A binder has to pay for every water molecule it strips from a protein surface. That is a delicate bargain on the RING-type domain-containing protein from Dreissena polymorpha, where the site mixes greasy side chains on short strands with polar groups in loops. Covering the former pays, while burying the latter without a partner costs. Here a nanobody is mutated against that site, each design being compared with the best so far, its parent. All structures and binding effects come from computation, not from measurement.

The target: MKIQGTDEDSDQISQNCFHGDPITENQRLKSLLLCMRCKSKEANVLFLPCAHHRMCTECARGIEKCPVCQQTIQTSVQTFLT

The starting nanobody: QVQLQESGGGLVQAGGSLRLSCAASRSLSSGVVWNWYRQPPGMQRELVATIDDNIPIYYADSVKGRFTISRDRARNTVYLQMNSLKPEDTGVYYCNAIVIKRGYGYSEQYWGQGTQVTVSS

In silico complex, binder last:
């Protein structure tokens, strides 16, 4: 249902429309580029079959279930900037 | 929008071979992950093989040594060579492409409509 991170942190109130603030949207897109765990290295691991792409190689090492959806990882792909 | 079309399925005796093709309606950028999935009758879809750009990186244990995934970039086509087929290989086979948009922080997925593979005993 609507289960999301139940963090009452004030930075969740910024739900700006994409067309209304290009700088905020650029910052949101850049945060999706970073590993969800360490938040410093680029997210460059695609988990399959779930297709989530939110972890760096270091943080993904040894992970058996996707931290986003908890599906078992059958394989993963290190993606490269092209 | 990219369309994927599978072909090469059909009815085959156990021990036989089939080659599936997945043609993309136009060229996809580099950094594409191609997958074959299959859905046996009454069961959930399962990942069969993965090729990262041009390098095969994954086969399900049930198909290792019998199936080979490959890509012809010039023809925008991915193949699944299926040898030594068994009745348990029966199912609808789906082609899937994942295009990684790393500069935009997301990926796009494309799916074919599926091709039936039936292996008789």

Residues are numbered sequentially along each chain, not by an antibody scheme. In the starting model, the nanobody's V33, I98 and I100 gather on target L46, while V33, D52 and I57 meet target V77. Framework Y37 rests on target P49, T50 in CDR2 covers target L48, and R102 in CDR3 forms a salt bridge with target E42.

Is V33S deleterious to binding? Yes, severely so in the prediction. In the parent, this CDR1 valine sits against target L46 and V77; with serine, no reliable bound arrangement emerges. There are no new contacts to interpret, but a small hydroxyl group is probably a poor substitute for a branched hydrocarbon between two greasy residues. Valine stays.

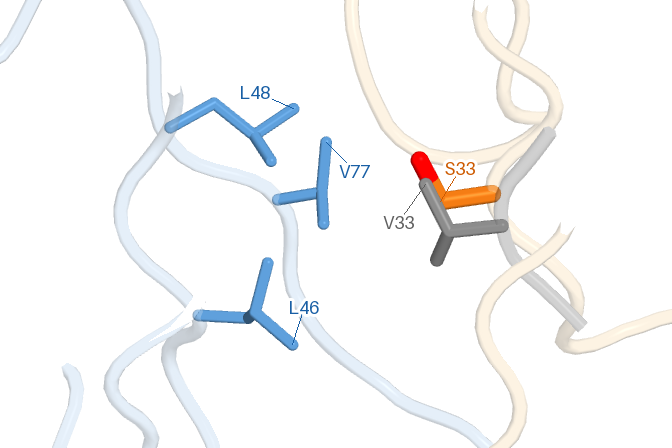
V33S near target L46, L48 and V77, with the old side chain in gray, the new one in orange and target residues in blue. Here and below, any dashes link polar atoms that lie close in one sampled model; some don't hold up in repeat predictions, and the text doesn't count them.

Does Y104L undermine what the parent does well? No, it is predicted to keep pace. This CDR3 tyrosine only grazes target L29 and L33, and leucine just brushes L33. With so little contact, the ring seems to have little to lose. As with any tie here, the parent is kept.

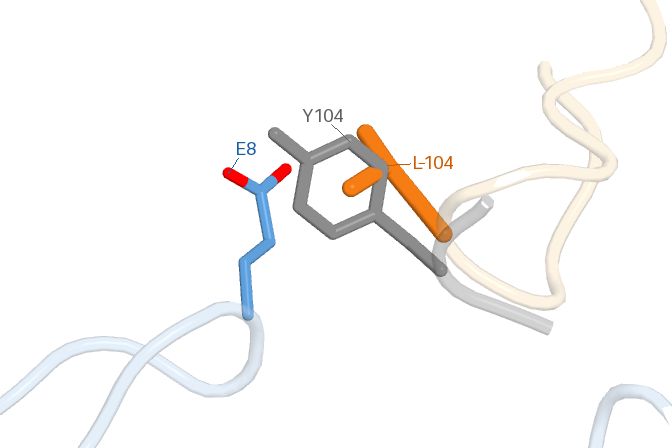
Y104L, shown with target E8.

Is the I57W design a weaker or stronger partner? Apparently neither, in the model. The CDR2 isoleucine lies against target V77. Tryptophan covers both S76 and V77 and hydrogen-bonds to the S76 backbone. The pose shifts, bringing nanobody L47 onto target L48 and giving S107 a hydrogen bond to the target A51 backbone, but pulling V33 off V77. Gains and losses may simply cancel.

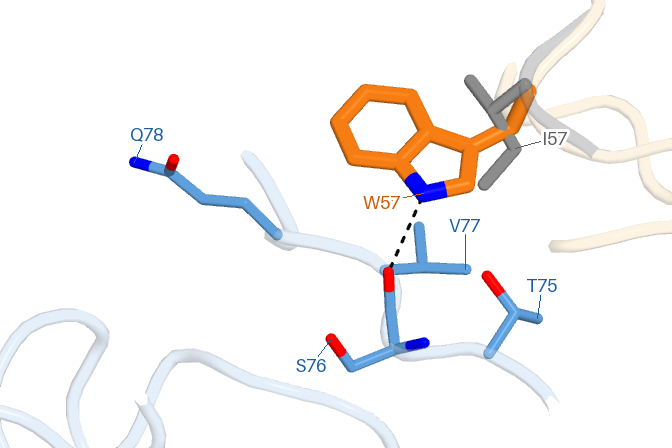
I57W beside target T75, S76, V77 and Q78, with the old binder laid onto the new pose.

Does D52Y harm binding? No, it is predicted to be highly advantageous. The CDR2 aspartate meets only target V77. Tyrosine extends across V77, T79 and F80 and hydrogen-bonds to the F80 backbone, while a shift in pose settles nanobody L47 on target L48. The likely benefit is that a broad ring replaces a charge that is costly to hold against hydrocarbon. This design becomes the parent.

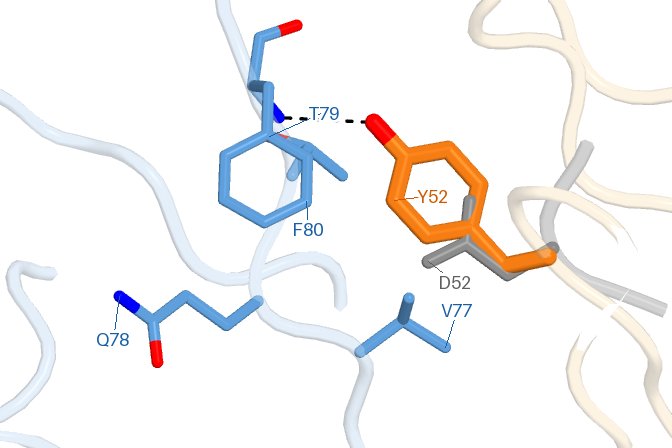
D52Y alongside target V77, Q78, T79 and F80.

Does K101R erode the new parent's performance? No, the predicted binding holds level. Neither lysine nor arginine makes a lasting target contact from this CDR3 position, so one positive charge replaces another with no evident partner for either.

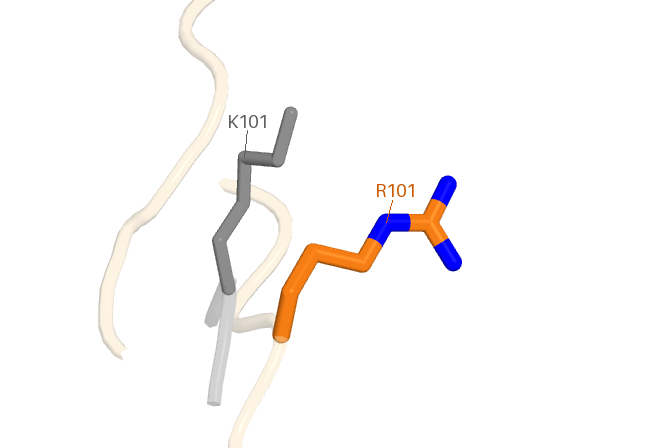
K101R, with no target residue close enough to draw.

Does I57H make a weaker or stronger partner? Neither, the calculation suggests. In this parent, the isoleucine only skims target T75, S76 and V77. Histidine makes firmer contact with V77, to no clear benefit. With three quite different side chains tolerated, position 57 looks peripheral.

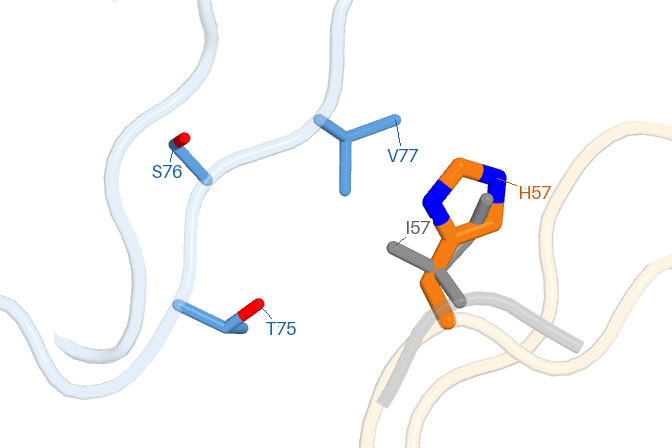
I57H near target T75, S76 and V77.

Is G31N deleterious? No, the model finds it advantageous. The CDR1 glycine has no persistent target contact, whereas asparagine hydrogen-bonds to the backbone of target F80. Nanobody I100 loses contact with target H53, but giving an exposed backbone group an amide partner plausibly outweighs that. N31 joins Y52 in the parent.

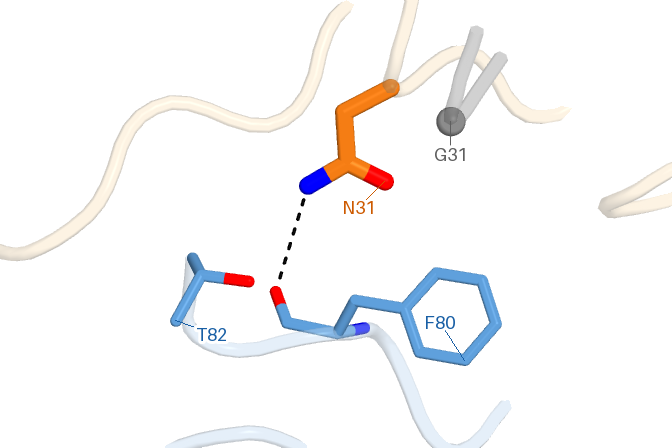
G31N with target F80 and T82.

Does Y58F undercut the parent? No, it is expected to bind about as well. The CDR2 tyrosine rests on target T75, and phenylalanine rests on both Q74 and T75. The mutation removes only a hydroxyl, which apparently contributes little here.

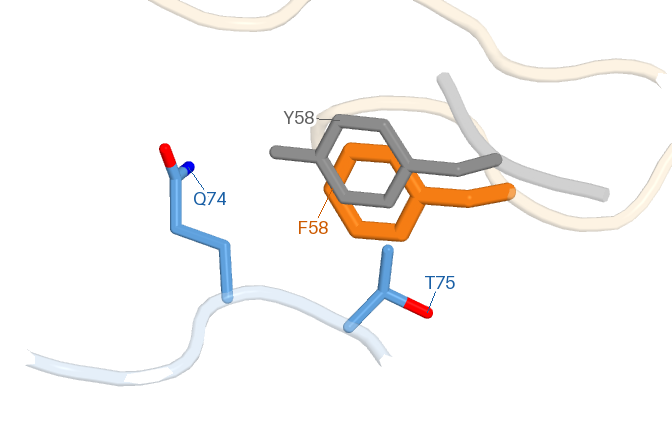
Y58F against target Q74 and T75.

Is I100P a weaker or stronger partner? Weaker, according to the prediction. The CDR3 isoleucine spans target L46 and T79. Proline keeps T79 and picks up L81 but leaves L46, and nanobody D53 loses its contact with target F80. Uncovering the greasy L46 is a likely cost, though proline's restriction of the backbone could also matter. Isoleucine stays.

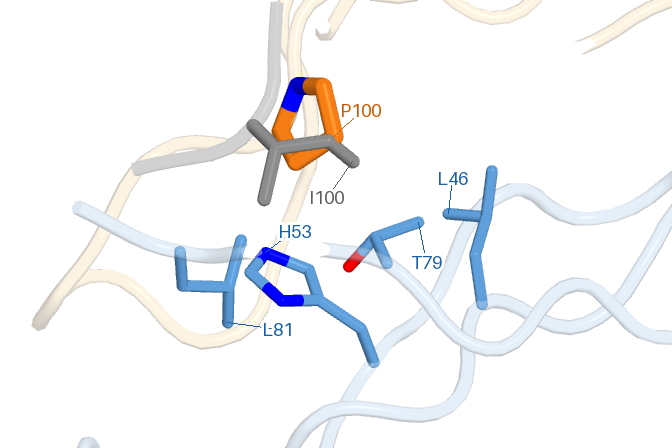
I100P among target L46, H53, T79 and L81.

Is D53R bad for binding? No, its computed effect is neutral. Aspartate and arginine both lean on target F80 from this CDR2 position, and nanobody S107 gains a backbone-to-backbone hydrogen bond with target A51. That a charge reversal changes so little suggests that the charged tip is largely left to water.

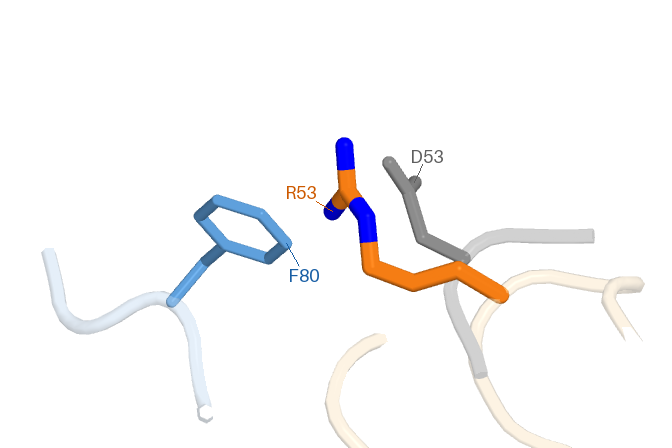
D53R next to target F80.

Does G103Y undermine the parent? No, it keeps pace in the model. The CDR3 glycine lightly touches target L32 and L33, and tyrosine finds no stable contact at all. Elsewhere, nanobody Y58 gains target Q74 and I100 regains target H53. Against that, R102 leaves target L33, Q109 leaves target A51, and G105 loses its backbone hydrogen bond with target H53. The added bulk seems to reshuffle contacts without improving them.

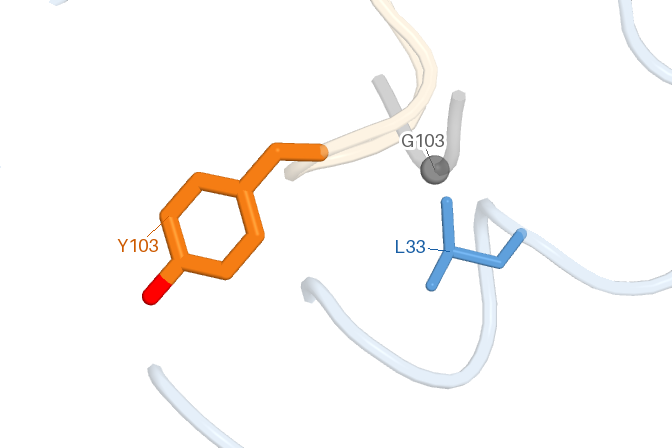
G103Y near target L33, with the old binder laid onto the new pose.

Does S107P weaken or strengthen the partnership? It appears to strengthen predicted binding. The CDR3 serine sits at the fringe of target L46, A51 and H53, while proline presses against H53. Nearby, the Y104 backbone gains a hydrogen bond to target H53, and Y106 gains one to target R54. Nanobody Y58 also picks up target Q74 as L47 lets go of it. Proline may both supply a nonpolar surface and hold the loop in a useful shape. P107 is carried forward.

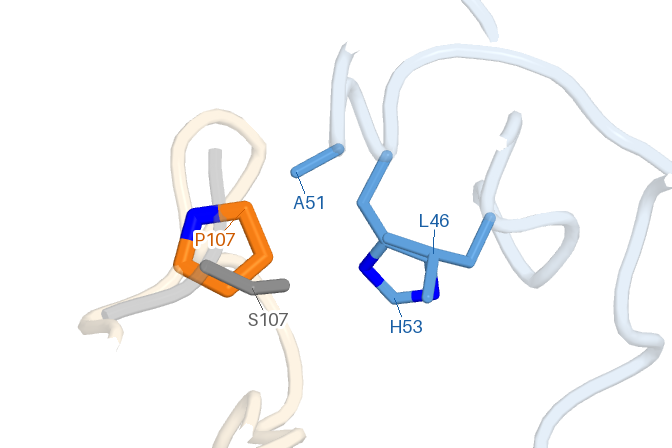
S107P with target L46, A51 and H53.

Is K101R deleterious in this new parent? No, it is again predicted to be neutral. Lysine now brushes target H53, and arginine has no consistent contact. Nanobody Y106 gives up its packing and hydrogen bond with target R54 for contact with target A51, while P107 reaches target L46. The R54 bond therefore looks replaceable.

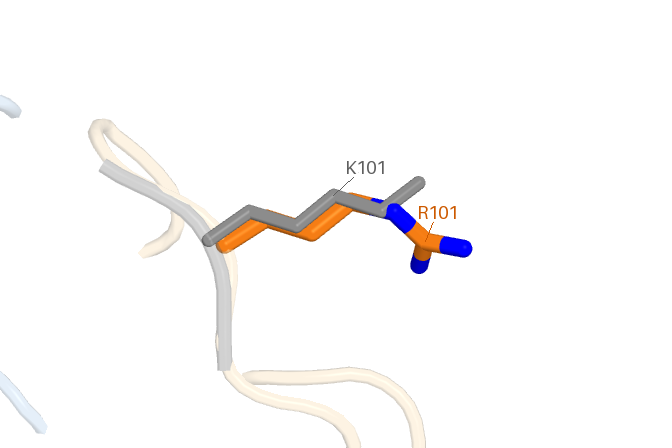
K101R in the P107 parent, with no target residue near enough to show.

Does Y52N undermine what the parent does well? Yes, predicted binding falls. Tyrosine covers target V77 and T79 and bonds to the F80 backbone; asparagine retains only V77. Nanobody N31 also loses its F80 hydrogen bond, L47 leaves target L48, and R102 leaves target L81. New contacts from I57 to target V77 and from I100 to target H53 and F80 do not compensate. Like the original aspartate, asparagine is probably too small and polar to cover this stretch.

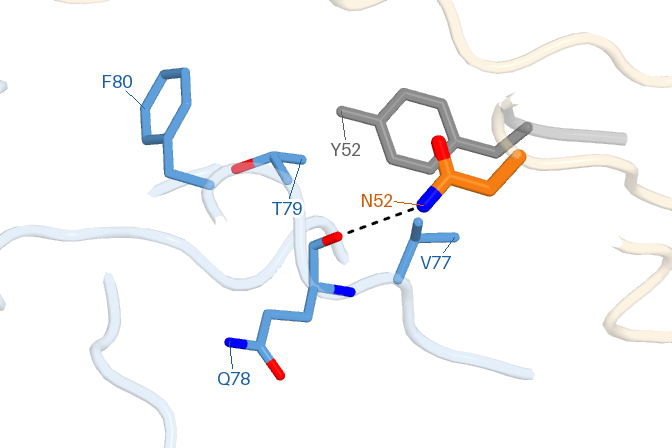
Y52N beside target V77, Q78, T79 and F80.

Is Y104S a weaker or stronger partner? Neither, as modelled. Position 104 hydrogen-bonds to target H53 through its backbone, which serine does just as tyrosine does. Nanobody Y106 again trades target R54 for A51, P107 meets target L46, and R102 gains a hydrogen bond to the target L81 backbone. Together with the leucine result, this suggests that the side chain at 104 matters little.

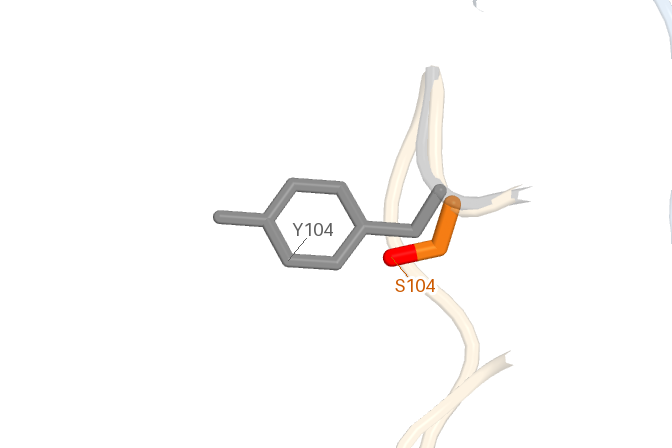
Y104S, with no target residue within drawing range.

Is Y58H detrimental? No, the prediction is essentially unchanged. Tyrosine contacts target Q74 and T75, while histidine keeps only T75, and nanobody L47 takes up contact with Q74. All three rings tried at this position seem adequate.

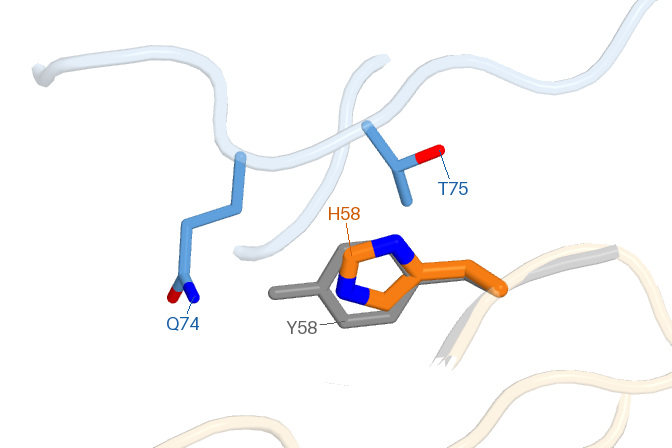
Y58H near target Q74 and T75.

Does Y52H compromise the parent? No, it is predicted to keep up. Histidine preserves tyrosine's packing on target V77 and T79 but lacks its hydrogen bond to the F80 backbone. Nanobody N31 moves its hydrogen bond from the target F80 backbone to that of T79, I100 and R102 gain contact with F80, and R102 leaves target L81. Since both rings outperform asparagine, covering V77 and T79 probably matters more than tyrosine's particular hydrogen bond. Y52 is retained.

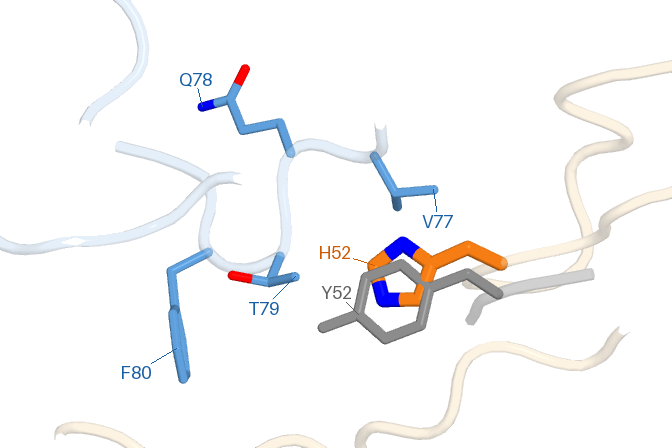
Y52H alongside target V77, Q78, T79 and F80.

The best design overall is G31N+D52Y+S107P. It is predicted to bind far better than the starting nanobody, with a confidently modelled interface.

Its sequence: QVQLQESGGGLVQAGGSLRLSCAASRSLSSNVVWNWYRQPPGMQRELVATIYDNIPIYYADSVKGRFTISRDRARNTVYLQMNSLKPEDTGVYYCNAIVIKRGYGYPEQYWGQGTQVTVSS

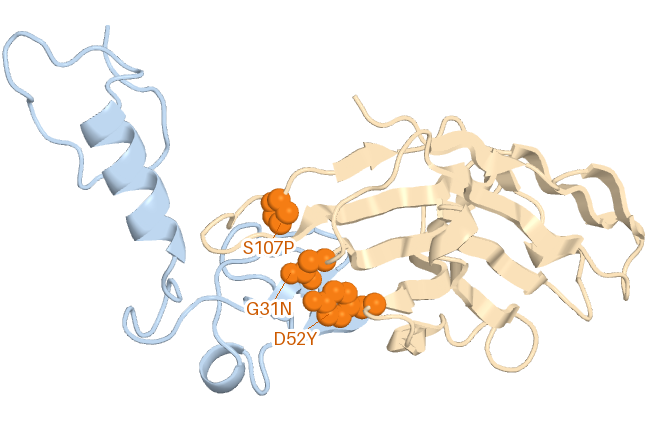
The whole final complex, with the target in pale blue, the nanobody in pale orange and the side chains that differ from the start as orange spheres.

So what does this target want? The predictions favor nonpolar cover for its strand residues L46 and V77, supplied by the nanobody's V33, I98 and I100, together with a ring at 52, tyrosine or histidine, that reaches across target V77 and T79. Around that core, they favor asparagine at 31, bonding to the target backbone near F80, and proline at 107 against target H53, which the CDR3 backbone also engages. Nanobody Y37 on target P49, L47 and T50 on target L48, and the salt bridge from R102 to target E42 complete the modelled interface, although these, like I98, are never tested by mutation.

The predictions disfavor serine at 33, a short polar or acidic residue at 52, and proline at 100, where it abandons target L46. The substitutions tried at nanobody positions 53, 57, 58, 101, 103 and 104 make little computed difference, even when they add contacts, so the priority is to keep the greasy center covered.